# Fitting a minibinder to L-rhamnose mutarotase

This site on L-rhamnose mutarotase from Lipacirellulaceae mixes greasy side chains with exposed charges along a helical stretch and the loop beyond it. A binder has to cover the former without stranding the latter away from water or a partner. All structures and binding outcomes here are computed, not measured.

Target sequence: MGAHYGPTNPSPEEQVASGVRRFASFVELVPEQEQQYRKMHAEVWPQVVAACKRANMRNYCIWIQEIGDKKYVFRHFEYTGSDPEADFAAVAEDPTIKEQWWPLTDGCMRPVPGTPADEMWREADLAMHLP

Starting 76-residue binder: MRHRKLFDGLTGKELYRRFGGDLMKLVEYLASNPEFREFAEEHKDDLTAEDLMEEFGFSSRAAYNILFHYKNRYLN

Predicted starting complex, target first:
């Protein structure tokens, strides 16, 4: 029993009807790779920016936080498209992303416990949105 | 080919999970693994992510990650 929907926590159907879905996720940051990760995200490659925009992603934010003796990356973006499966698949198949960008950024990260097999990022549930 | 090559009984997918998703430690392990080294050197000029998926059972994303890092570090 996970979700409790209401006026300030829209159901998936209500998010679709509004035209914006919100995705949040997190991953462990490998300590030796933090500076590379920060450098890459201080100047994201134009080809990566374009691929994310074509996939209808906006307000894409990344935060880094230490919790205990580890650091974590938290990610949020808004999705304004109508077919997220197709859009996210197109990102995964973008040659720059799959052959270069993700190899480099994945080298900086480890999945946290509970992350589904074959996923890098663990998804978080939306619990509240105030426009 | 019916049977994928295994890493001490693990598929590539399971091996990556064993390393906790630490890509660079996985790549170092593969460079020390004779069977993987031989396969990669044999395909030095035309190694693909699909070869790694088919031969060892890595996921697509892991295969591209391994291809990038292994080629850059060990295939001169």

Mutations are always in the binder. Each variant is built on and compared with the incumbent, the best design so far.

## K25→E and Y64→Q

K25 has no steady target contact, while Y64, in the binder's fifth helix, lies against target K98 and E99. The pair is predicted to be harmful. Q64 keeps only K98 and E25 makes no lasting contact, too modest a change to explain the setback with confidence.

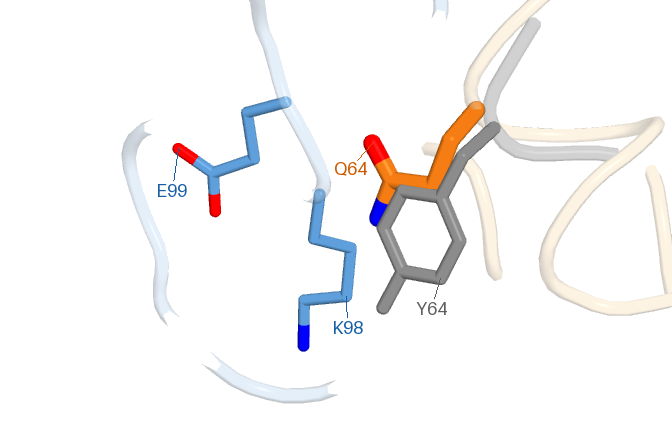
Y64→Q beside target K98 and E99, with the old side chain gray, the new one orange and target residues blue. The close-ups each come from a single predicted structure, whose polar contacts are dashed; the text counts only contacts that most of the models share.

## L23→F and N65→E

L23, in the second helix, rests on target D106; N65 hydrogen-bonds to that aspartate and packs against P103. This variant is predicted to be severely harmful, and no reliable pose emerges. E65 may repel D106, or F23 may crowd it.

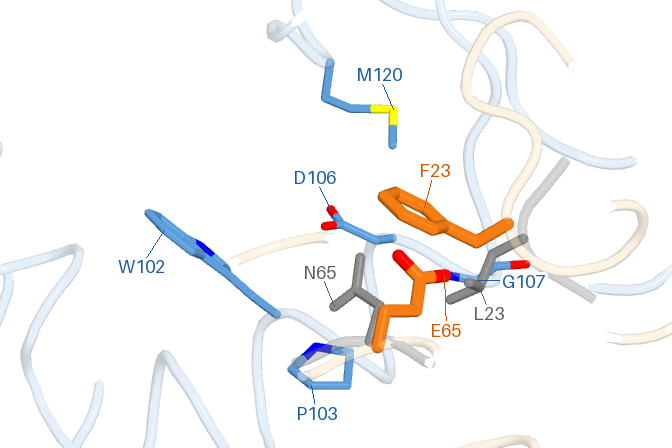
N65→E and L23→F around target P103, D106 and G107.

## K25→D and S59→V

K25 has no regular partner, and loop residue S59 grazes target D118. These mutations are predicted to be harmless but bring no gain, so the starting design stays. V59 still brushes D118 and D25 engages nothing, suggesting that neither position contributes much here.

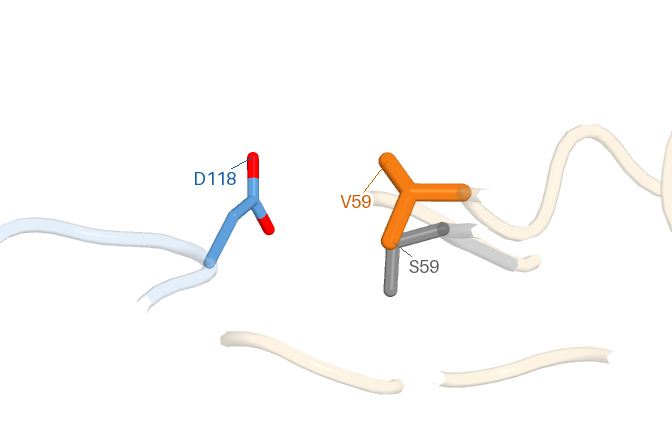
S59→V beside target D118.

## Y16→L and F68→G

Y16, in the first helix, skims target M120, and F68 covers target P103 and L104. The prediction is very harmful. Neither replacement holds a contact, although binder M24 now meets target G107. Glycine probably uncovers the nonpolar patch and loosens its own helix.

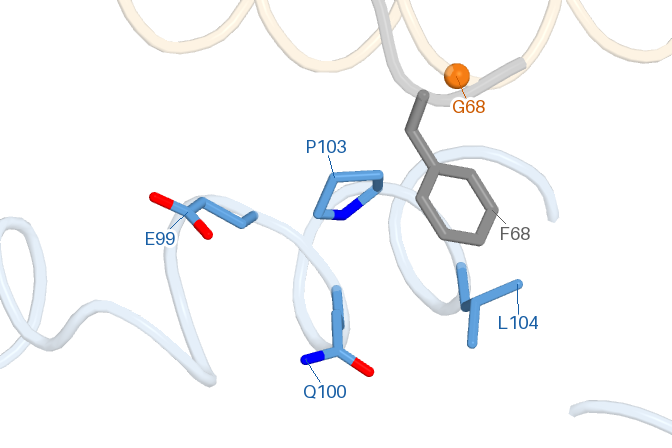
F68→G beside target P103 and L104.

## L23→M and R61→F

L23 contacts target D106, while R61, in the fifth helix, forms a salt bridge with it and leans on W102. Together these are predicted to be highly harmful, leaving the placement uncertain. Phenylalanine cannot pair with a carboxylate, a likely cost, though M23 may contribute.

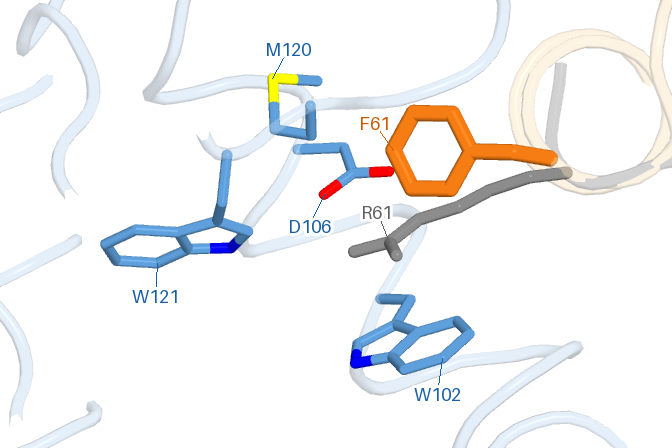
R61→F laid onto the earlier design's pose, near target W102 and D106.

## L23→I and N65→A

Both original residues touch target D106, with N65 supplying a hydrogen bond and also meeting P103. The combination is predicted to be helpful and becomes the incumbent. A65 keeps P103 and I23 only brushes D106, while binder R61 now packs against D106 and M24 against G107. Helix-friendly alanine may permit a closer fit worth more than the hydrogen bond, but the mutations share the credit.

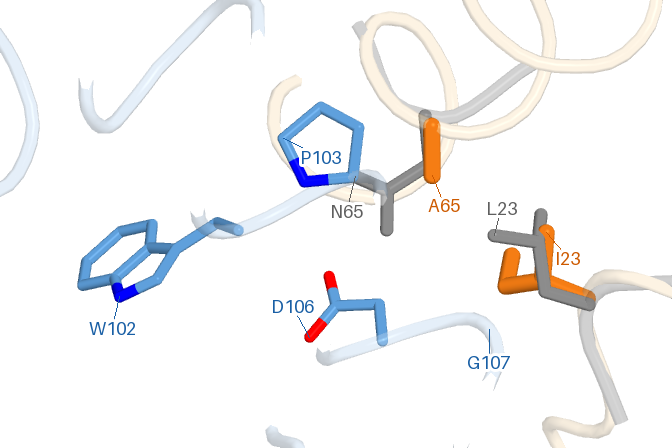
N65→A and L23→I around target P103, D106 and G107.

## S59→D and Y64→V

In the new incumbent, S59 packs against target D118, and Y64 against K98 and E99. Replacing both is predicted to be harmful. D59 puts negative charge beside D118, binder K13 loses its salt bridge to that residue, and V64 only grazes K98 and P103. Repulsion is a plausible cause.

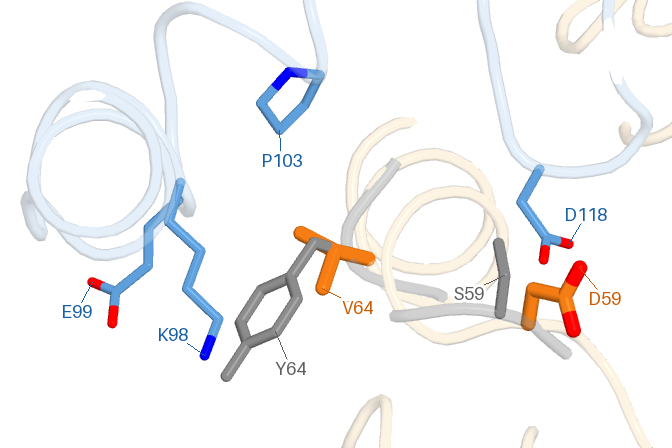
Y64→V and S59→D with target K98, E99, P103 and D118.

## G21→L and F68→Q

Loop residue G21 lightly touches target M109, R110, P111 and M120; F68 rests on Q100, P103 and L104. The variant is predicted to be strongly harmful. L21 reaches E119 and M120, and Q68 retains P103 and L104, but binder K13 loses its salt bridge and M24 and S59 their packing. Leucine may displace the binder, and polar glutamine suits the greasy patch poorly.

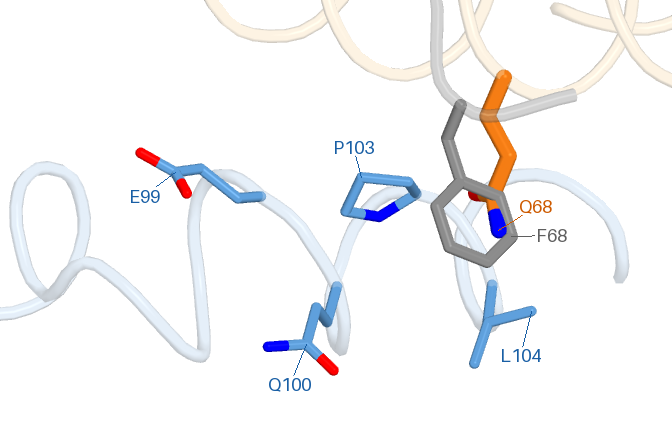
F68→Q beside target Q100, P103 and L104.

## Y16→F and G20→P

Y16 skims target P111, E119 and M120, and loop residue G20 skims R110 and P111. This pairing is predicted to be harmful. F16 brushes only D118, while P20 keeps glycine's neighbors. Such faint contacts explain little; proline may strain the turn.

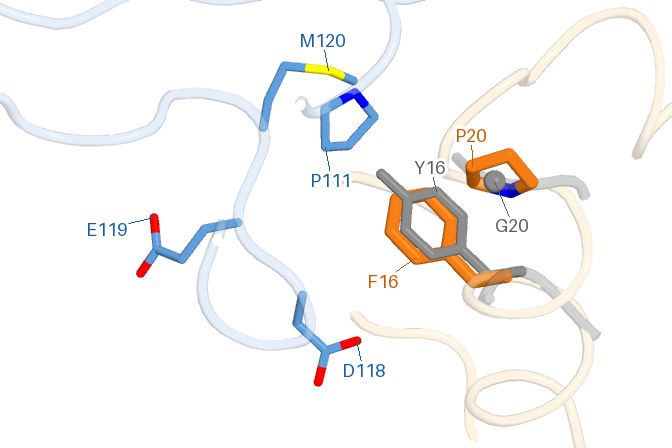
Y16→F and G20→P near target P111, D118, E119 and M120.

## K13→Q and A65→F

K13, in the first helix, is salt-bridged to target D118, and A65 sits on P103. The changes are predicted to be harmful. Q13 offers D118 only a hydrogen bond. F65 spreads over P103, D106 and G107, yet binder M24 and S59 lose their packing, as though the ring props the surfaces apart.

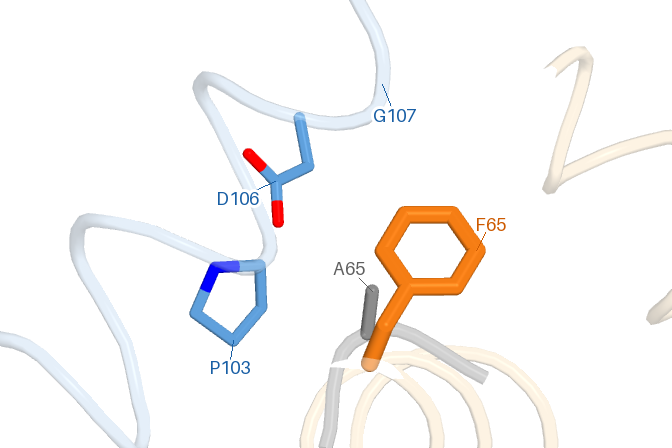
A65→F beside target P103, D106 and G107.

## Y16→I and R61→E

Y16 lies lightly against the target loop, while R61 packs on target W102 and pairs with D106. Here the prediction is severely harmful, with no dependable pose. Charge reversal beside D106 is the likeliest reason, though I16 is not tested alone.

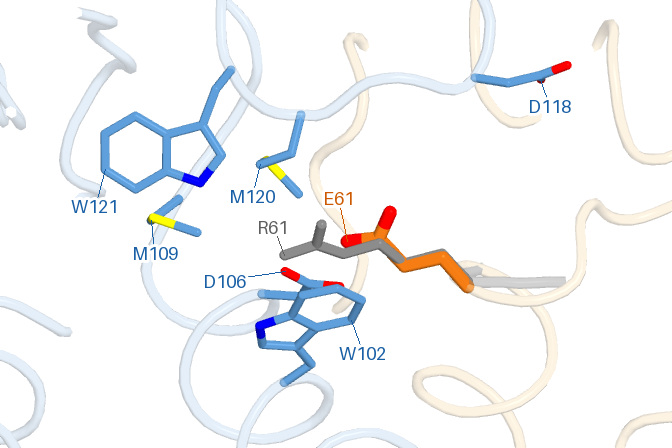
R61→E laid onto the earlier design's pose, near target W102 and D106.

## G21→E and Y64→L

G21 grazes the target loop around P111, and Y64 meets K98 and E99. The result is predicted to be harmful. E21 presses on P111 and L64 keeps only K98; binder H69 gains target L104 as S59 leaves D118. A side chain at 21 may be shifting the fit.

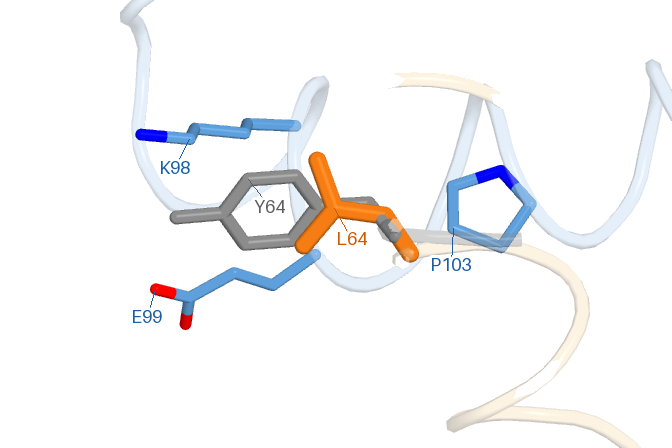
Y64→L beside target K98, E99 and P103.

## I23→R and H69→G

I23 brushes target D106, and H69, in the fifth helix, hydrogen-bonds to the backbone of P103. This variant is predicted to be very harmful. R23 forms no salt bridge, G69 holds nothing, and binder A65 slips off P103. Histidine's hydrogen bond may have kept the helix seated.

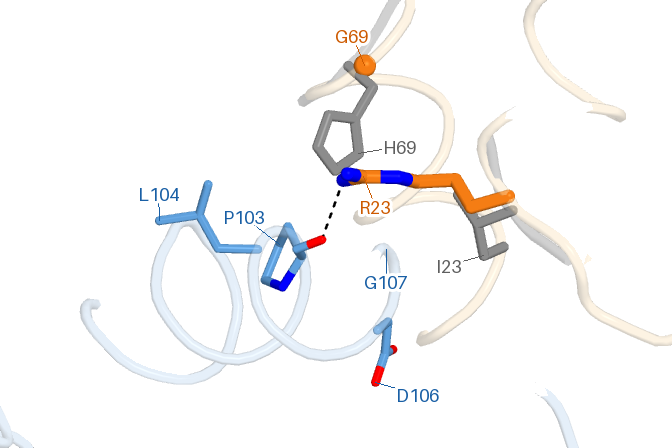
I23→R and H69→G around target P103, L104 and D106.

## K13→R and A62→P

K13 packs against and pairs with target D118, whereas A62, early in the fifth helix, has no steady contact. The mutations are predicted to be helpful, and both pass into a new incumbent. R13 keeps the salt bridge, and binder S59 gains a hydrogen bond to D118. P62 makes no lasting contact but may stiffen the helix's first turn, where proline fits well. Either mutation could be responsible.

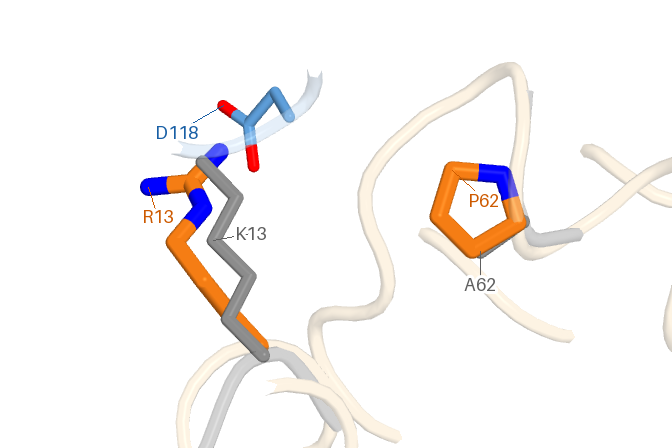
K13→R and A62→P with target D118.

## R17→E and Y64→N

R17, in the first helix, just reaches target A117, and Y64 still lies on K98 and E99. Swapping them is predicted to be harmless, without displacing the incumbent. E17 has no steady partner and N64 keeps only K98, so the tyrosine appears dispensable in this background.

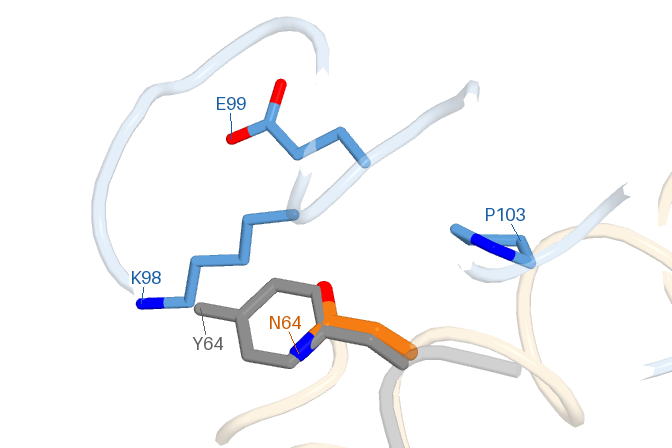
Y64→N beside target K98, E99 and P103.

## R17→Y and Y64→E

The same contacts are at stake: R17 with target A117, and Y64 with K98 and E99. The variant is predicted to be neutral and is not kept. Y17 hydrogen-bonds to the backbone of D118, and E64 packs against K98. Both positions may be tolerant, or a gain may offset a loss.

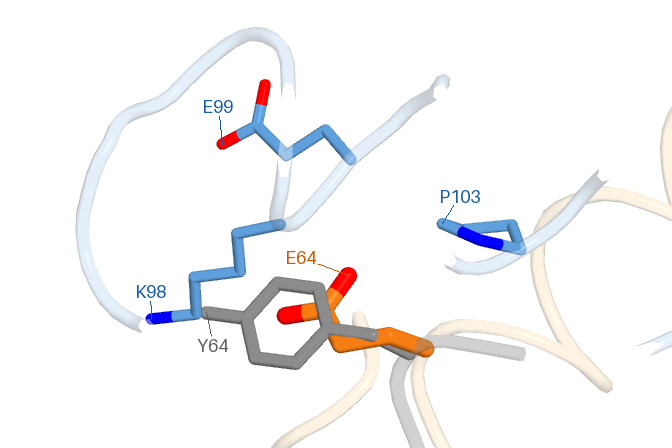
Y64→E beside target K98, E99 and P103.

## S59→V and A65→P

S59 now hydrogen-bonds to target D118, and A65 rests on P103. These changes are predicted to be strongly harmful. V59 retains packing without the hydrogen bond, while P65 and binder I23 both press on D106. Valine was tolerated before that bond existed, so it may now cost something, but proline distorting the helix is the stronger suspect.

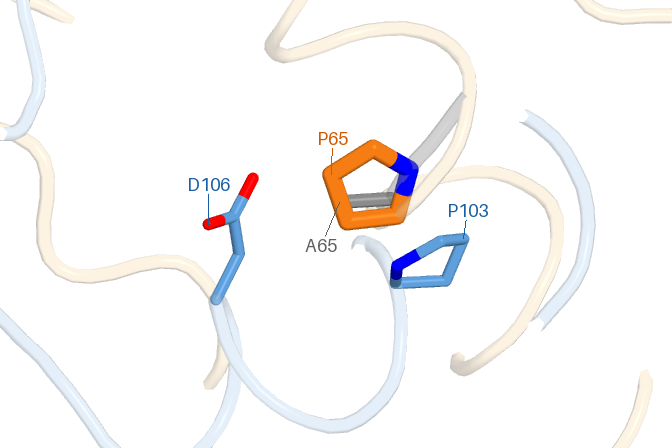
A65→P beside target P103 and D106.

## K25→E and R61→G

K25 now sits near the like-charged target R110, and R61 engages W102 and D106. Prediction marks the pair as highly harmful. E25 finds no partner, and G61 scarcely reaches D106. Relieving one repulsion apparently cannot repay the loss of arginine's packing and salt bridge.

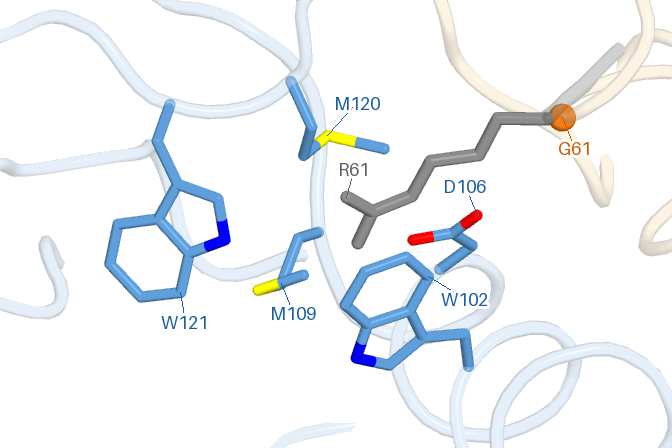
R61→G near target W102 and D106.

## R13→M and G21→P

R13 pairs with target D118, and G21 skims M109, R110 and P111. This variant is predicted to be harmful. M13 merely brushes D118 and P21 packs against P111. Binder R17 takes over the salt bridge, but S59 loses its hydrogen bond, suggesting a poorer arrangement around the aspartate.

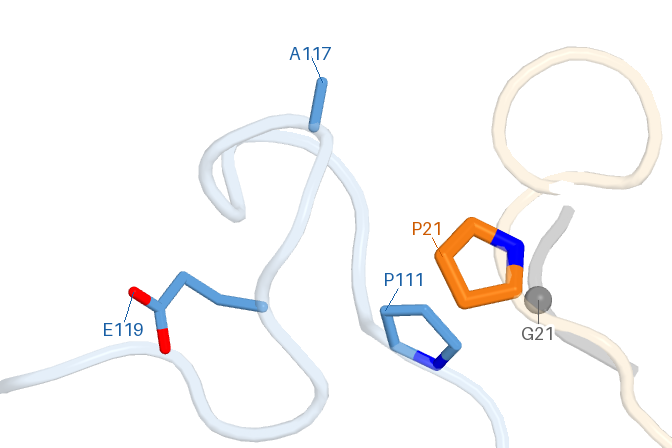
G21→P near target P111, A117 and E119.

## What this target wants

The best design carries L23→I, N65→A, K13→R and A62→P. It has a confidently modelled interface and is predicted to bind better than the start.

Final sequence: MRHRKLFDGLTGRELYRRFGGDIMKLVEYLASNPEFREFAEEHKDDLTAEDLMEEFGFSSRPAYAILFHYKNRYLN

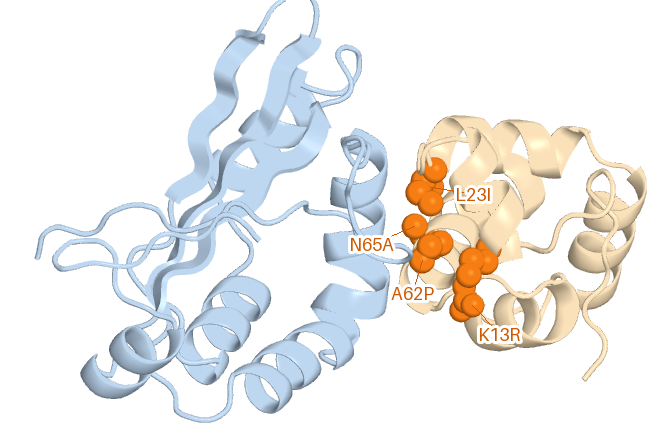
The final complex, with the target pale blue, the binder pale orange and side chains that differ from the start as orange spheres.

The predictions favor a fifth helix that supplies arginine at 61 for target W102 and D106, a large nonpolar ring at 68 for P103 and L104, and histidine at 69 for the backbone of P103. Position 65 fares best as a small alanine, accompanied by isoleucine at 23.

Along the target loop, they favor a positive residue at 13 and serine's hydroxyl at 59 for D118, with proline at 62 nearby. Binder D22 pairs with R110 and M24 rests on G107, though neither was varied. Positions 17 and 64 appear more flexible in the final background.

They disfavor acidic residues facing D106 or D118, bulk or proline at 65, and replacing Y16 or the loop glycines at 20 and 21. Because every variant changes a pair of residues, these preferences remain inferences, firmest where different replacements agree, as at 61 and 68.